# Swapping residues in a minibinder against a Bacillus SLAP domain-containing protein

A glutamate stands out on the target, a SLAP domain-containing protein from Bacillus: it places a negative charge just beyond a hydrophobic valine-leucine-valine stretch of strand. All structures and binding effects described here are computed predictions, not laboratory measurements.

Target sequence: MQGKRFPDETDLLSFFETEPDERFEKGMPIEYQSLTFRFENQDERFVVKMYLGSQEFALKAVRKKDGSILGIYDFKNVKHAEIKKDNQYEKELLIIVDAYGDFMTTVEITFLPFFSVLVKEHFSGE

Starting minibinder, 76 residues: NPDIQNDTLEVSGVYEGVDVTAVARRLAPNDWHARITFRLGDNVLMVVEAPIPAPADDLRAAVEERARRDARFLKI

Structure prediction before any mutation:
Amino acid sequence: MQGKRFPDETDLLSFFETEPDERFEKGMPIEYQSLTFRFENQDERFVVKMYLGSQEFALKAVRKKDGSILGIYDFKNVKHAEIKKDNQYEKELLIIVDAYGDFMTTVEITFLPFFSVLVKEHFSGE
Amino acid sequence: NPDIQNDTLEVSGVYEGVDVTAVARRLAPNDWHARITFRLGDNVLMVVEAPIPAPADDLRAAVEERARRDARFLKI
């Protein structure tokens, strides 16, 4: 129970290069708290919401040119989320979610240089 | 199984309003690796890569069930 599930807010601020629009409510237990980041790369605009209590990661991606929705994603039962790449050329998150049986599911979300979502299932311990 | 050619199965369909194409390739007699691509129009929303343990006669159904399950990550 003591392991870190989501990156620290400071690391997320650096990764997204902006402060969250929605913050912890003062006085609320951490299990009811969420963080919302609105950010963009050159061609796409994103909203990311992390629900610290319900262990959920939500993402909406839209094309800036015409506002079309590129995708709306909801990953429940997040066991771990970490910043995998964070530099001026690459930004990537790795999210680990529950899987069936002995398999673990990883989600690689790339925001820079271009948006992509890759889901992989691994045998446990890989 | 007549749907399998060169140890490869291809499946396509629509799940939750999303176009899905999958290619499964044999790794062992009852073990396959599937690459499942979820699309909306010209946009690739998500790619799933996963092992699919199934005999060849059950493979199509197993791949379709996996695609249906993974579509739950998408809110369209």

The binder's fourth strand pairs with the target strand running from Val117 to Glu121. Its second helix and the following loop reach target Glu121 and Ile72 to Phe75. Every swap is in the binder, and each mutant is made from and compared with the template, the best design so far.

## p.Val48Ile + p.Glu49Asn

On the fourth strand, Val48 touches target Val119, while Glu49 rests on target Leu118 and pairs its backbone with Val119 and Glu121. What do a larger branch and a neutral amide do?

Result: Predicted affinity falls sharply, and no reliable pose emerges. Crowding at 48 or the lost charge at 49 could be responsible.

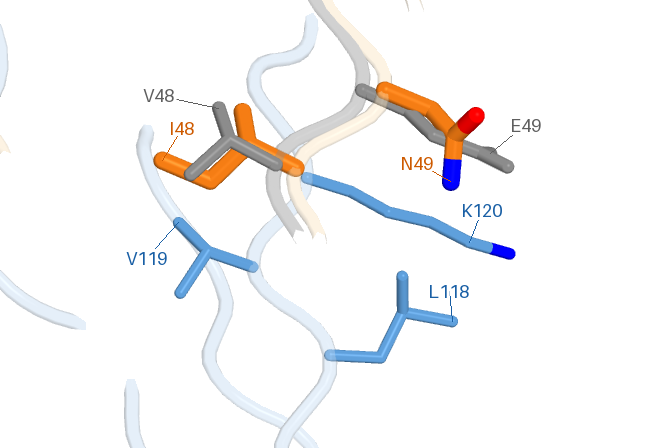
The p.Val48Ile + p.Glu49Asn mutant is overlaid on the template's pose, with old side chains gray, new ones orange and target Leu118, Val119 and Lys120 blue. The close-ups each come from a single predicted structure, whose polar contacts are dashed; the discussion ignores those that don't recur across predictions.

## p.Arg66Tyr + p.Arg72Val

In the second helix, Arg66 forms a salt bridge with target Glu121, and Arg72 grazes target Asp74. How do uncharged replacements fare?

Result: The modelled interaction gets much weaker, leaving the contacts uncertain. Removing positive charges beside two target acids is a plausible cause.

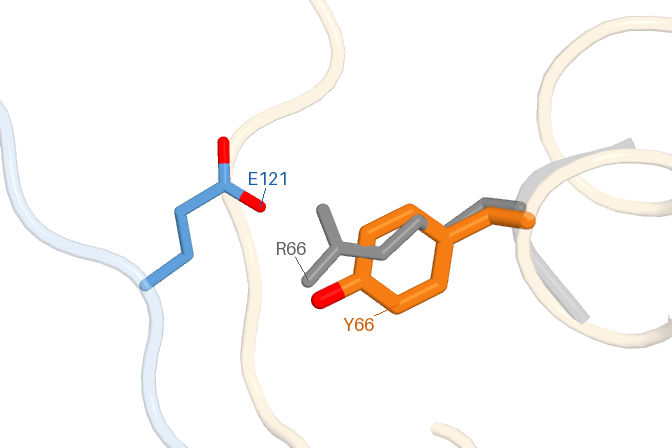
Overlaid on the template's pose, p.Arg66Tyr appears with target Glu121.

## p.Val48Gly + p.Arg69Met

Binder Val48 sits against target Val119, and helix residue Arg69 pairs its charge with target Glu121. What happens with glycine and methionine?

Result: The predicted effect is strongly negative, with no dependable placement. Glycine may loosen the strand, and methionine cannot form a salt bridge.

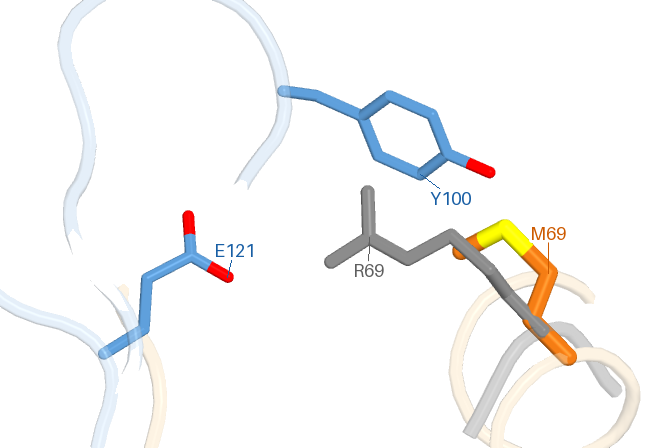
Target Tyr100 and Glu121 accompany p.Arg69Met, overlaid on the template's pose.

## p.Val47Phe + p.Phe73Trp

Binder Val47 pairs with the backbone of target Val117 and Val119 and touches Leu118. Binder Phe73 bonds to the backbone of target Asp74 and leans on Phe75. What does extra aromatic bulk do?

Result: Predicted affinity drops steeply. The pose is unresolved, but either ring could push the paired backbones apart.

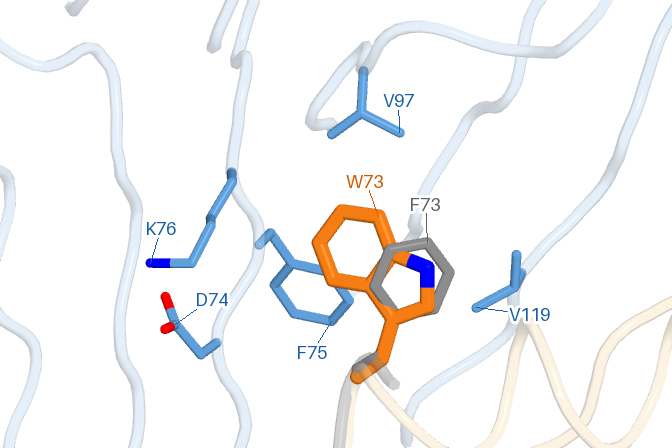
An overlay on the template's pose shows p.Phe73Trp with target Asp74, Phe75, Val97 and Val119.

## p.Val47Ile + p.Pro53Arg

Binder Val47 lies against target Leu118, whereas Pro53, farther along the binder strand, has no lasting contact. How do isoleucine and arginine compare?

Result: The modelled interaction gets weaker. Without a trustworthy pose, the contacts offer no explanation.

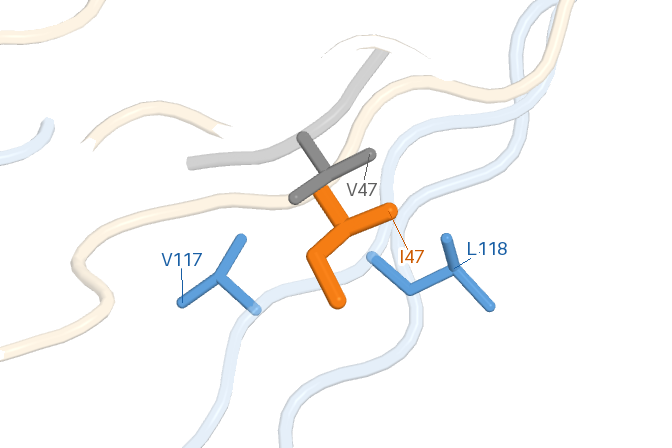
The p.Val47Ile swap appears with target Val117 and Leu118.

## p.Glu49Lys + p.Leu74Ala

Binder Glu49 touches target Leu118, and loop residue Leu74 rests on target Tyr73. What follows from reversing one charge and trimming the leucine?

Result: There is a large fall in predicted affinity, and the placement is unclear. Lysine might repel target Lys120, while alanine offers less hydrophobic surface.

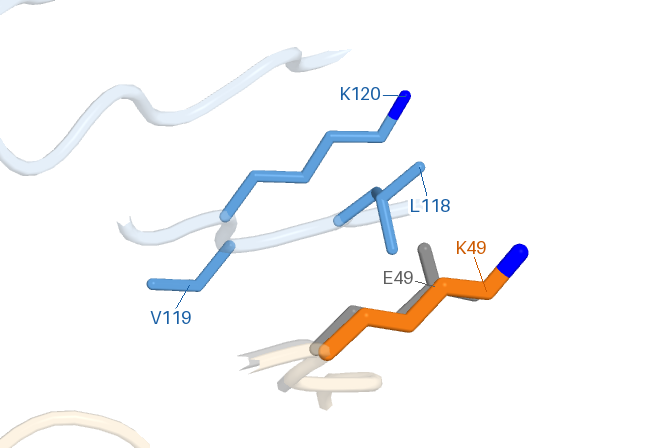
Overlaid on the template's pose, p.Glu49Lys appears with target Leu118, Val119 and Lys120.

## p.Phe73Ser + p.Ile76Phe

Binder Phe73 meets target Phe75, while the binder's last residue, Ile76, has no regular partner. What if the ring moves from the helix to the chain's end?

Result: The predicted effect is negative, with no settled pose. A terminal phenylalanine probably cannot replace the packing given up at 73.

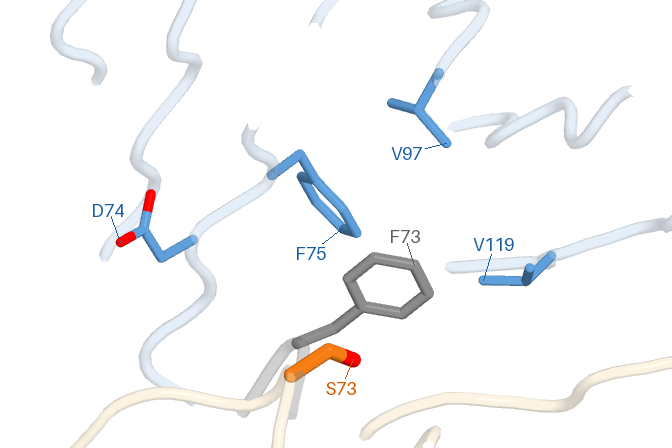
Target Asp74, Phe75, Val97 and Val119 accompany p.Phe73Ser, overlaid on the template's pose.

## p.Glu49Asp + p.Lys75Gln

Binder Glu49 pairs with the target strand. Loop residue Lys75 bonds to the backbone of target Ile72 and forms a salt bridge with Asp74. How do a shorter acid and a neutral amide perform?

Result: Predicted affinity falls, and the new contacts are uncertain. Aspartate's poor fit to strands or the missing positive charge may explain it.

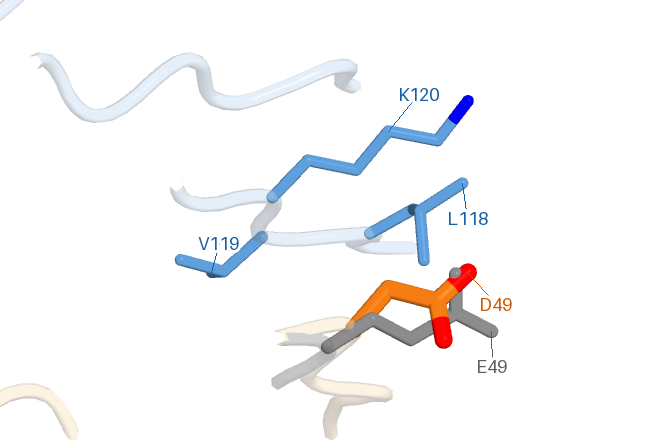
The p.Glu49Asp swap appears with target Leu118, Val119 and Lys120.

## p.Met46Tyr + p.Glu49Asn

Strand residue Met46 lies across target Val117 and Val119, and binder Glu49 contacts target Leu118. What do tyrosine and asparagine change?

Result: The modelled interaction becomes far weaker and has no clear geometry. A rigid ring may fit less well than flexible methionine, though Asn49 also featured in an earlier large loss.

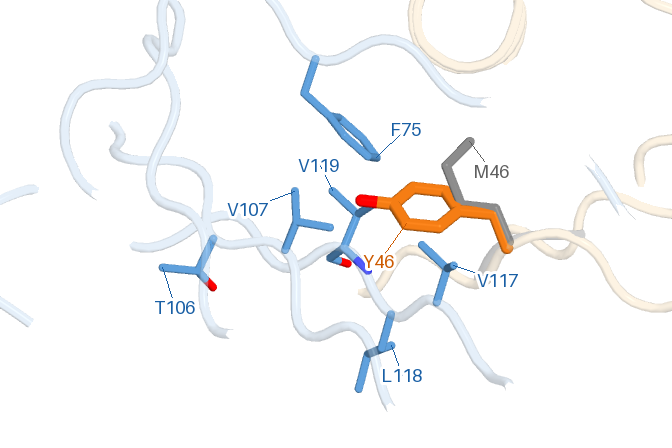
An overlay on the template's pose shows p.Met46Tyr with target Phe75, Val107, Val117 and Val119.

## p.Leu45Phe + p.Arg66Tyr

The backbone of binder Leu45 hydrogen-bonds to target Tyr73, and binder Arg66 engages target Glu121. What is the effect of a ring at each position?

Result: Predicted affinity falls a long way, with no reliable pose. Both mutants carrying Tyr66 fare badly, which suggests that the salt bridge matters, though neither isolates it.

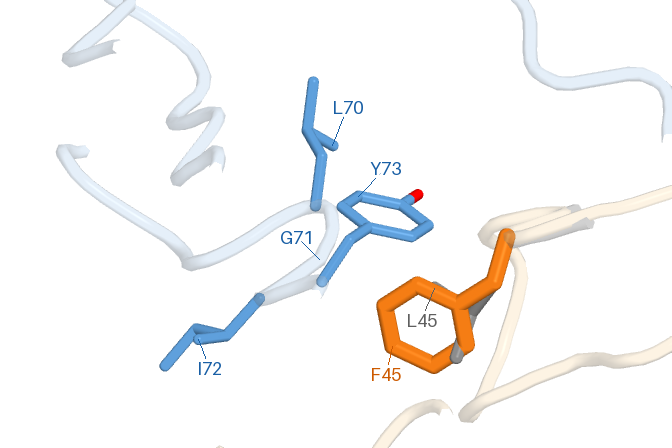
Overlaid on the template's pose, p.Leu45Phe appears with target Leu70 to Tyr73.

## p.Glu49Asn + p.Arg69Met

Binder Glu49 and Arg69 both reach target Glu121, through backbone pairing and a salt bridge respectively. What if both become neutral?

Result: A strongly negative effect is predicted, and the contacts cannot be assigned. Altered electrostatics around target Lys120 and Glu121 may contribute.

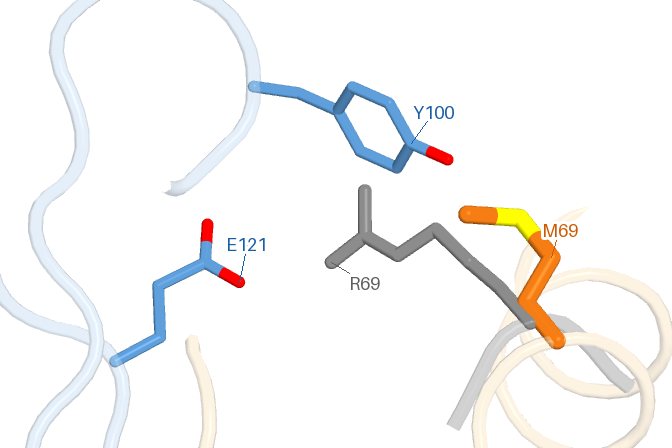
Target Tyr100 and Glu121 accompany p.Arg69Met, overlaid on the template's pose.

## p.Glu49Gln + p.Lys75Ala

Binder Glu49 rests on target Leu118, and binder Lys75 lies along target Ile72 and Asp74. How do a same-sized amide and a small alanine fare?

Result: The modelled interaction weakens greatly, and its pose is doubtful. Glutamine preserves length, so lost charge at either position or lost loop packing seems a likelier cause.

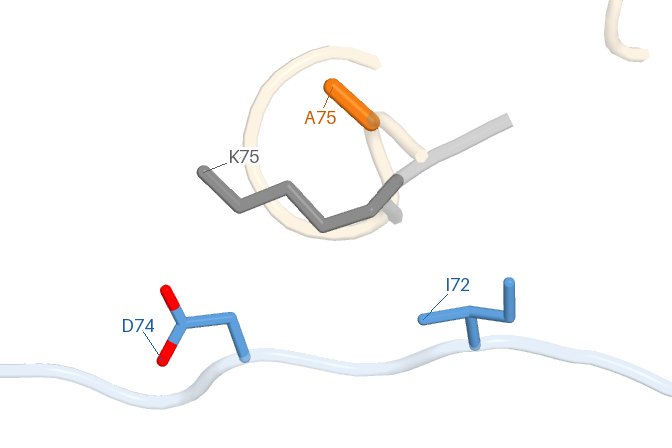
An overlay on the template's pose shows p.Lys75Ala with target Ile72 and Asp74.

## p.Ala50Tyr + p.Phe73Tyr

Strand residue Ala50 only brushes target Glu121, while binder Phe73 contacts target Phe75. What do two tyrosines bring?

Result: Predicted affinity goes down, with no firm placement. Position 50 may lack room, or the hydroxyl at 73 may sit poorly among hydrophobic neighbors.

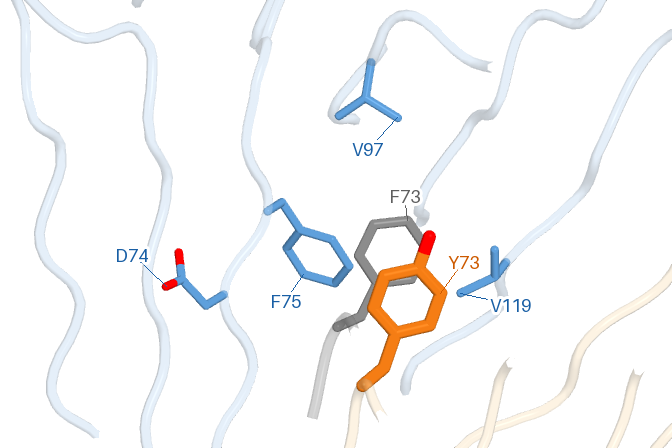
The p.Phe73Tyr swap appears with target Asp74, Phe75, Val97 and Val119.

## p.Asn43Ile + p.Arg69Leu

Strand residue Asn43 hydrogen-bonds to target Arg63 and touches Leu70, and binder Arg69 bridges to target Glu121. What if both turn hydrophobic?

Result: The effect on predicted binding is negative. The pose is uncertain, but neither new side chain can make those polar contacts, which may account for the loss.

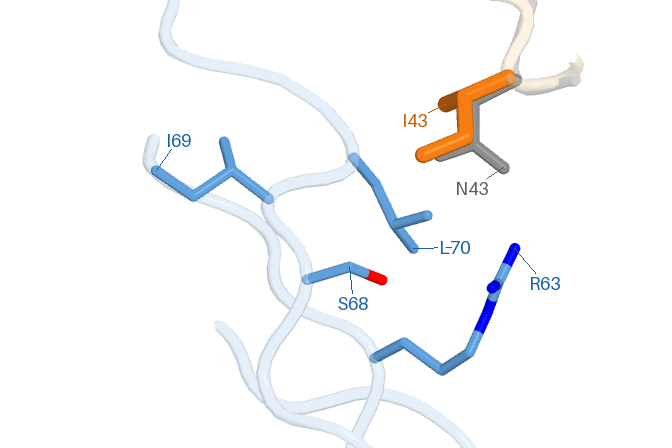
Target Arg63, Ser68, Ile69 and Leu70 accompany p.Asn43Ile.

## p.Val47Arg + p.Leu74Val

Binder Val47 touches target Leu118, and binder Leu74 touches target Tyr73. How do a long, charged side chain and a shorter hydrophobic one compare?

Result: A weaker interaction is modelled, without dependable contacts. Arginine may suit the leucine surface poorly, or valine may fall short of the tyrosine.

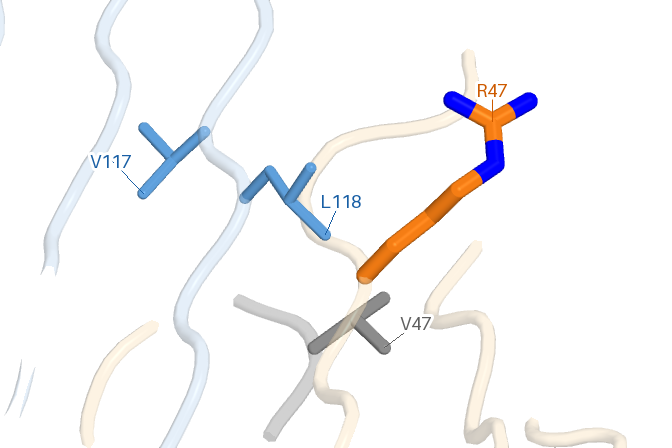
The p.Val47Arg swap appears with target Val117 and Leu118.

## p.Met46Trp + p.Pro51His

On the binder strand, Met46 covers target Val117 and Val119, and Pro51 rests against target Glu121. What happens with tryptophan and histidine?

Result: Predicted affinity falls heavily, and the binder cannot be placed reliably. As with tyrosine, a ring at 46 may crowd the interface, although histidine could share the blame.

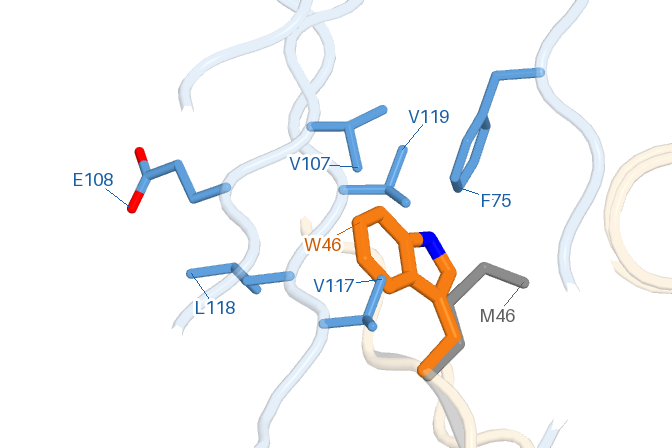
Overlaid on the template's pose, p.Met46Trp appears with target Phe75, Val107, Val117 and Val119.

## p.Gln5Asp + p.Val47Thr

Gln5, in the binder's first helix, has no lasting target contact. Binder Val47 pairs with target Val117 and Val119 and touches Leu118. What do an added acid and a hydroxyl do?

Result: Predicted affinity rises, and this mutant replaces the starting design as the template. Thr47 keeps valine's contacts, probably because it has a similar branched shape. Elsewhere, binder Lys75 is no longer close to the like charge of target Lys76. That may help, but the contacts do not reveal which swap brings the gain.

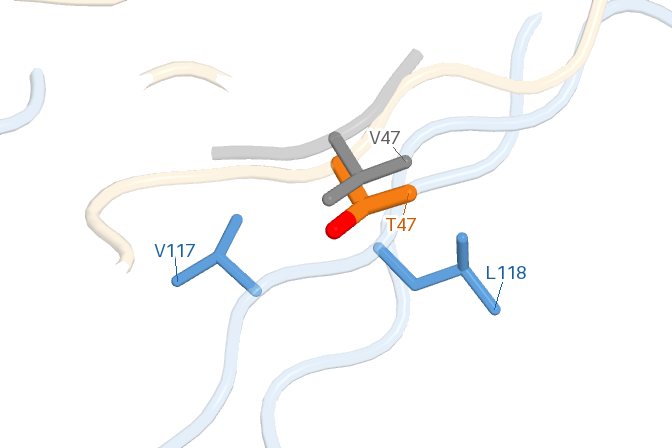
The p.Val47Thr swap appears with target Val117 and Leu118.

## p.Asp70Asn + p.Lys75Arg

Asp70, in the binder's second helix, has no regular target partner. In this template, Lys75 bonds to the backbone of target Ile72 and touches both Ile72 and Asp74. What comes of neutralizing the acid and exchanging the base?

Result: The modelled interaction gets much stronger, and both swaps enter the template. Asn70 hydrogen-bonds to target Glu121, while Arg75 keeps lysine's contacts and forms a salt bridge with target Asp74. Binder Ala50 now rests on target Glu121, and binder Phe73 reaches target Val97. Binder Asn43 trades its hydrogen bond with target Arg63 for one to the backbone of target Leu70.

The amide may relieve repulsion from target Glu121, and arginine may engage target Asp74 more readily. Neither swap is tested alone.

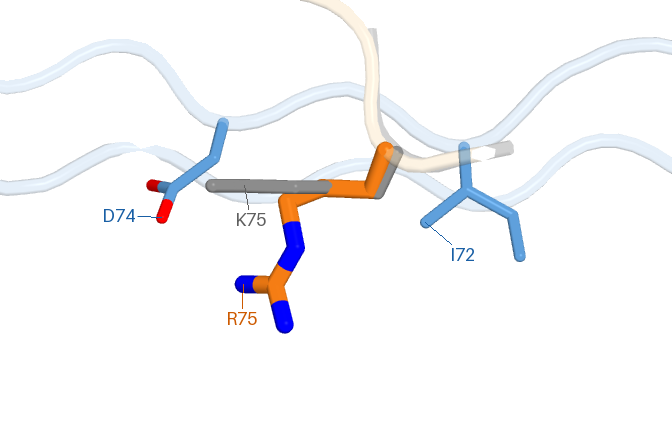
Target Ile72 and Asp74 accompany p.Lys75Arg.

## The final design

The best design overall carries p.Gln5Asp + p.Val47Thr + p.Asp70Asn + p.Lys75Arg. Its predicted affinity is far above that of the start, and its interface is modelled with confidence.

Final sequence: NPDIDNDTLEVSGVYEGVDVTAVARRLAPNDWHARITFRLGDNVLMTVEAPIPAPADDLRAAVEERARRNARFLRI

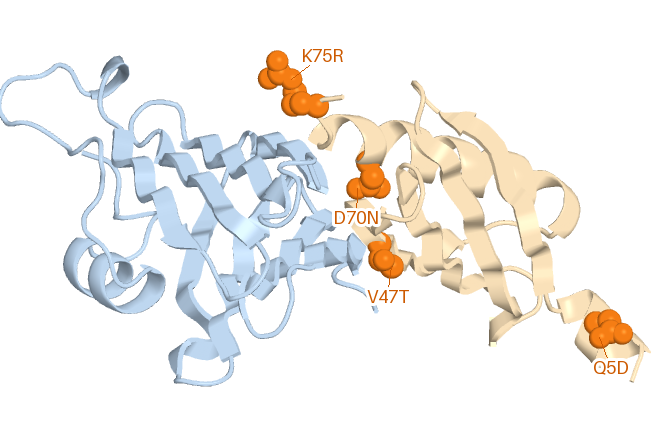
The whole final complex shows the target in pale blue, the binder in pale orange and the side chains that differ from the start as orange spheres.

## What this target wants from a binder

The predictions favor a binder strand whose positions 47 and 49 pair with the backbone of target Val117, Val119 and Glu121. That strand carries flexible, hydrophobic methionine at 46, compact branched residues at 47 and 48, and glutamate at 49. Binder Asn43 and the backbone of Leu45 add hydrogen bonds to target Leu70 and Tyr73.

They also favor complementary partners for the target's acids: binder Arg66 and Asn70 for Glu121, and binder Arg75 for Asp74. Hydrophobic packing comes from binder Phe73, against target Phe75, Val97, Thr105 and Val119, and from binder Leu74, against target Tyr73.

The predictions disfavor mutants that add aromatic bulk along the binder strand, replace binder Glu49 or Phe73, shorten Leu74, or remove positive charges facing the target's acids. Because all swaps come in pairs, each preference at a single position remains an inference.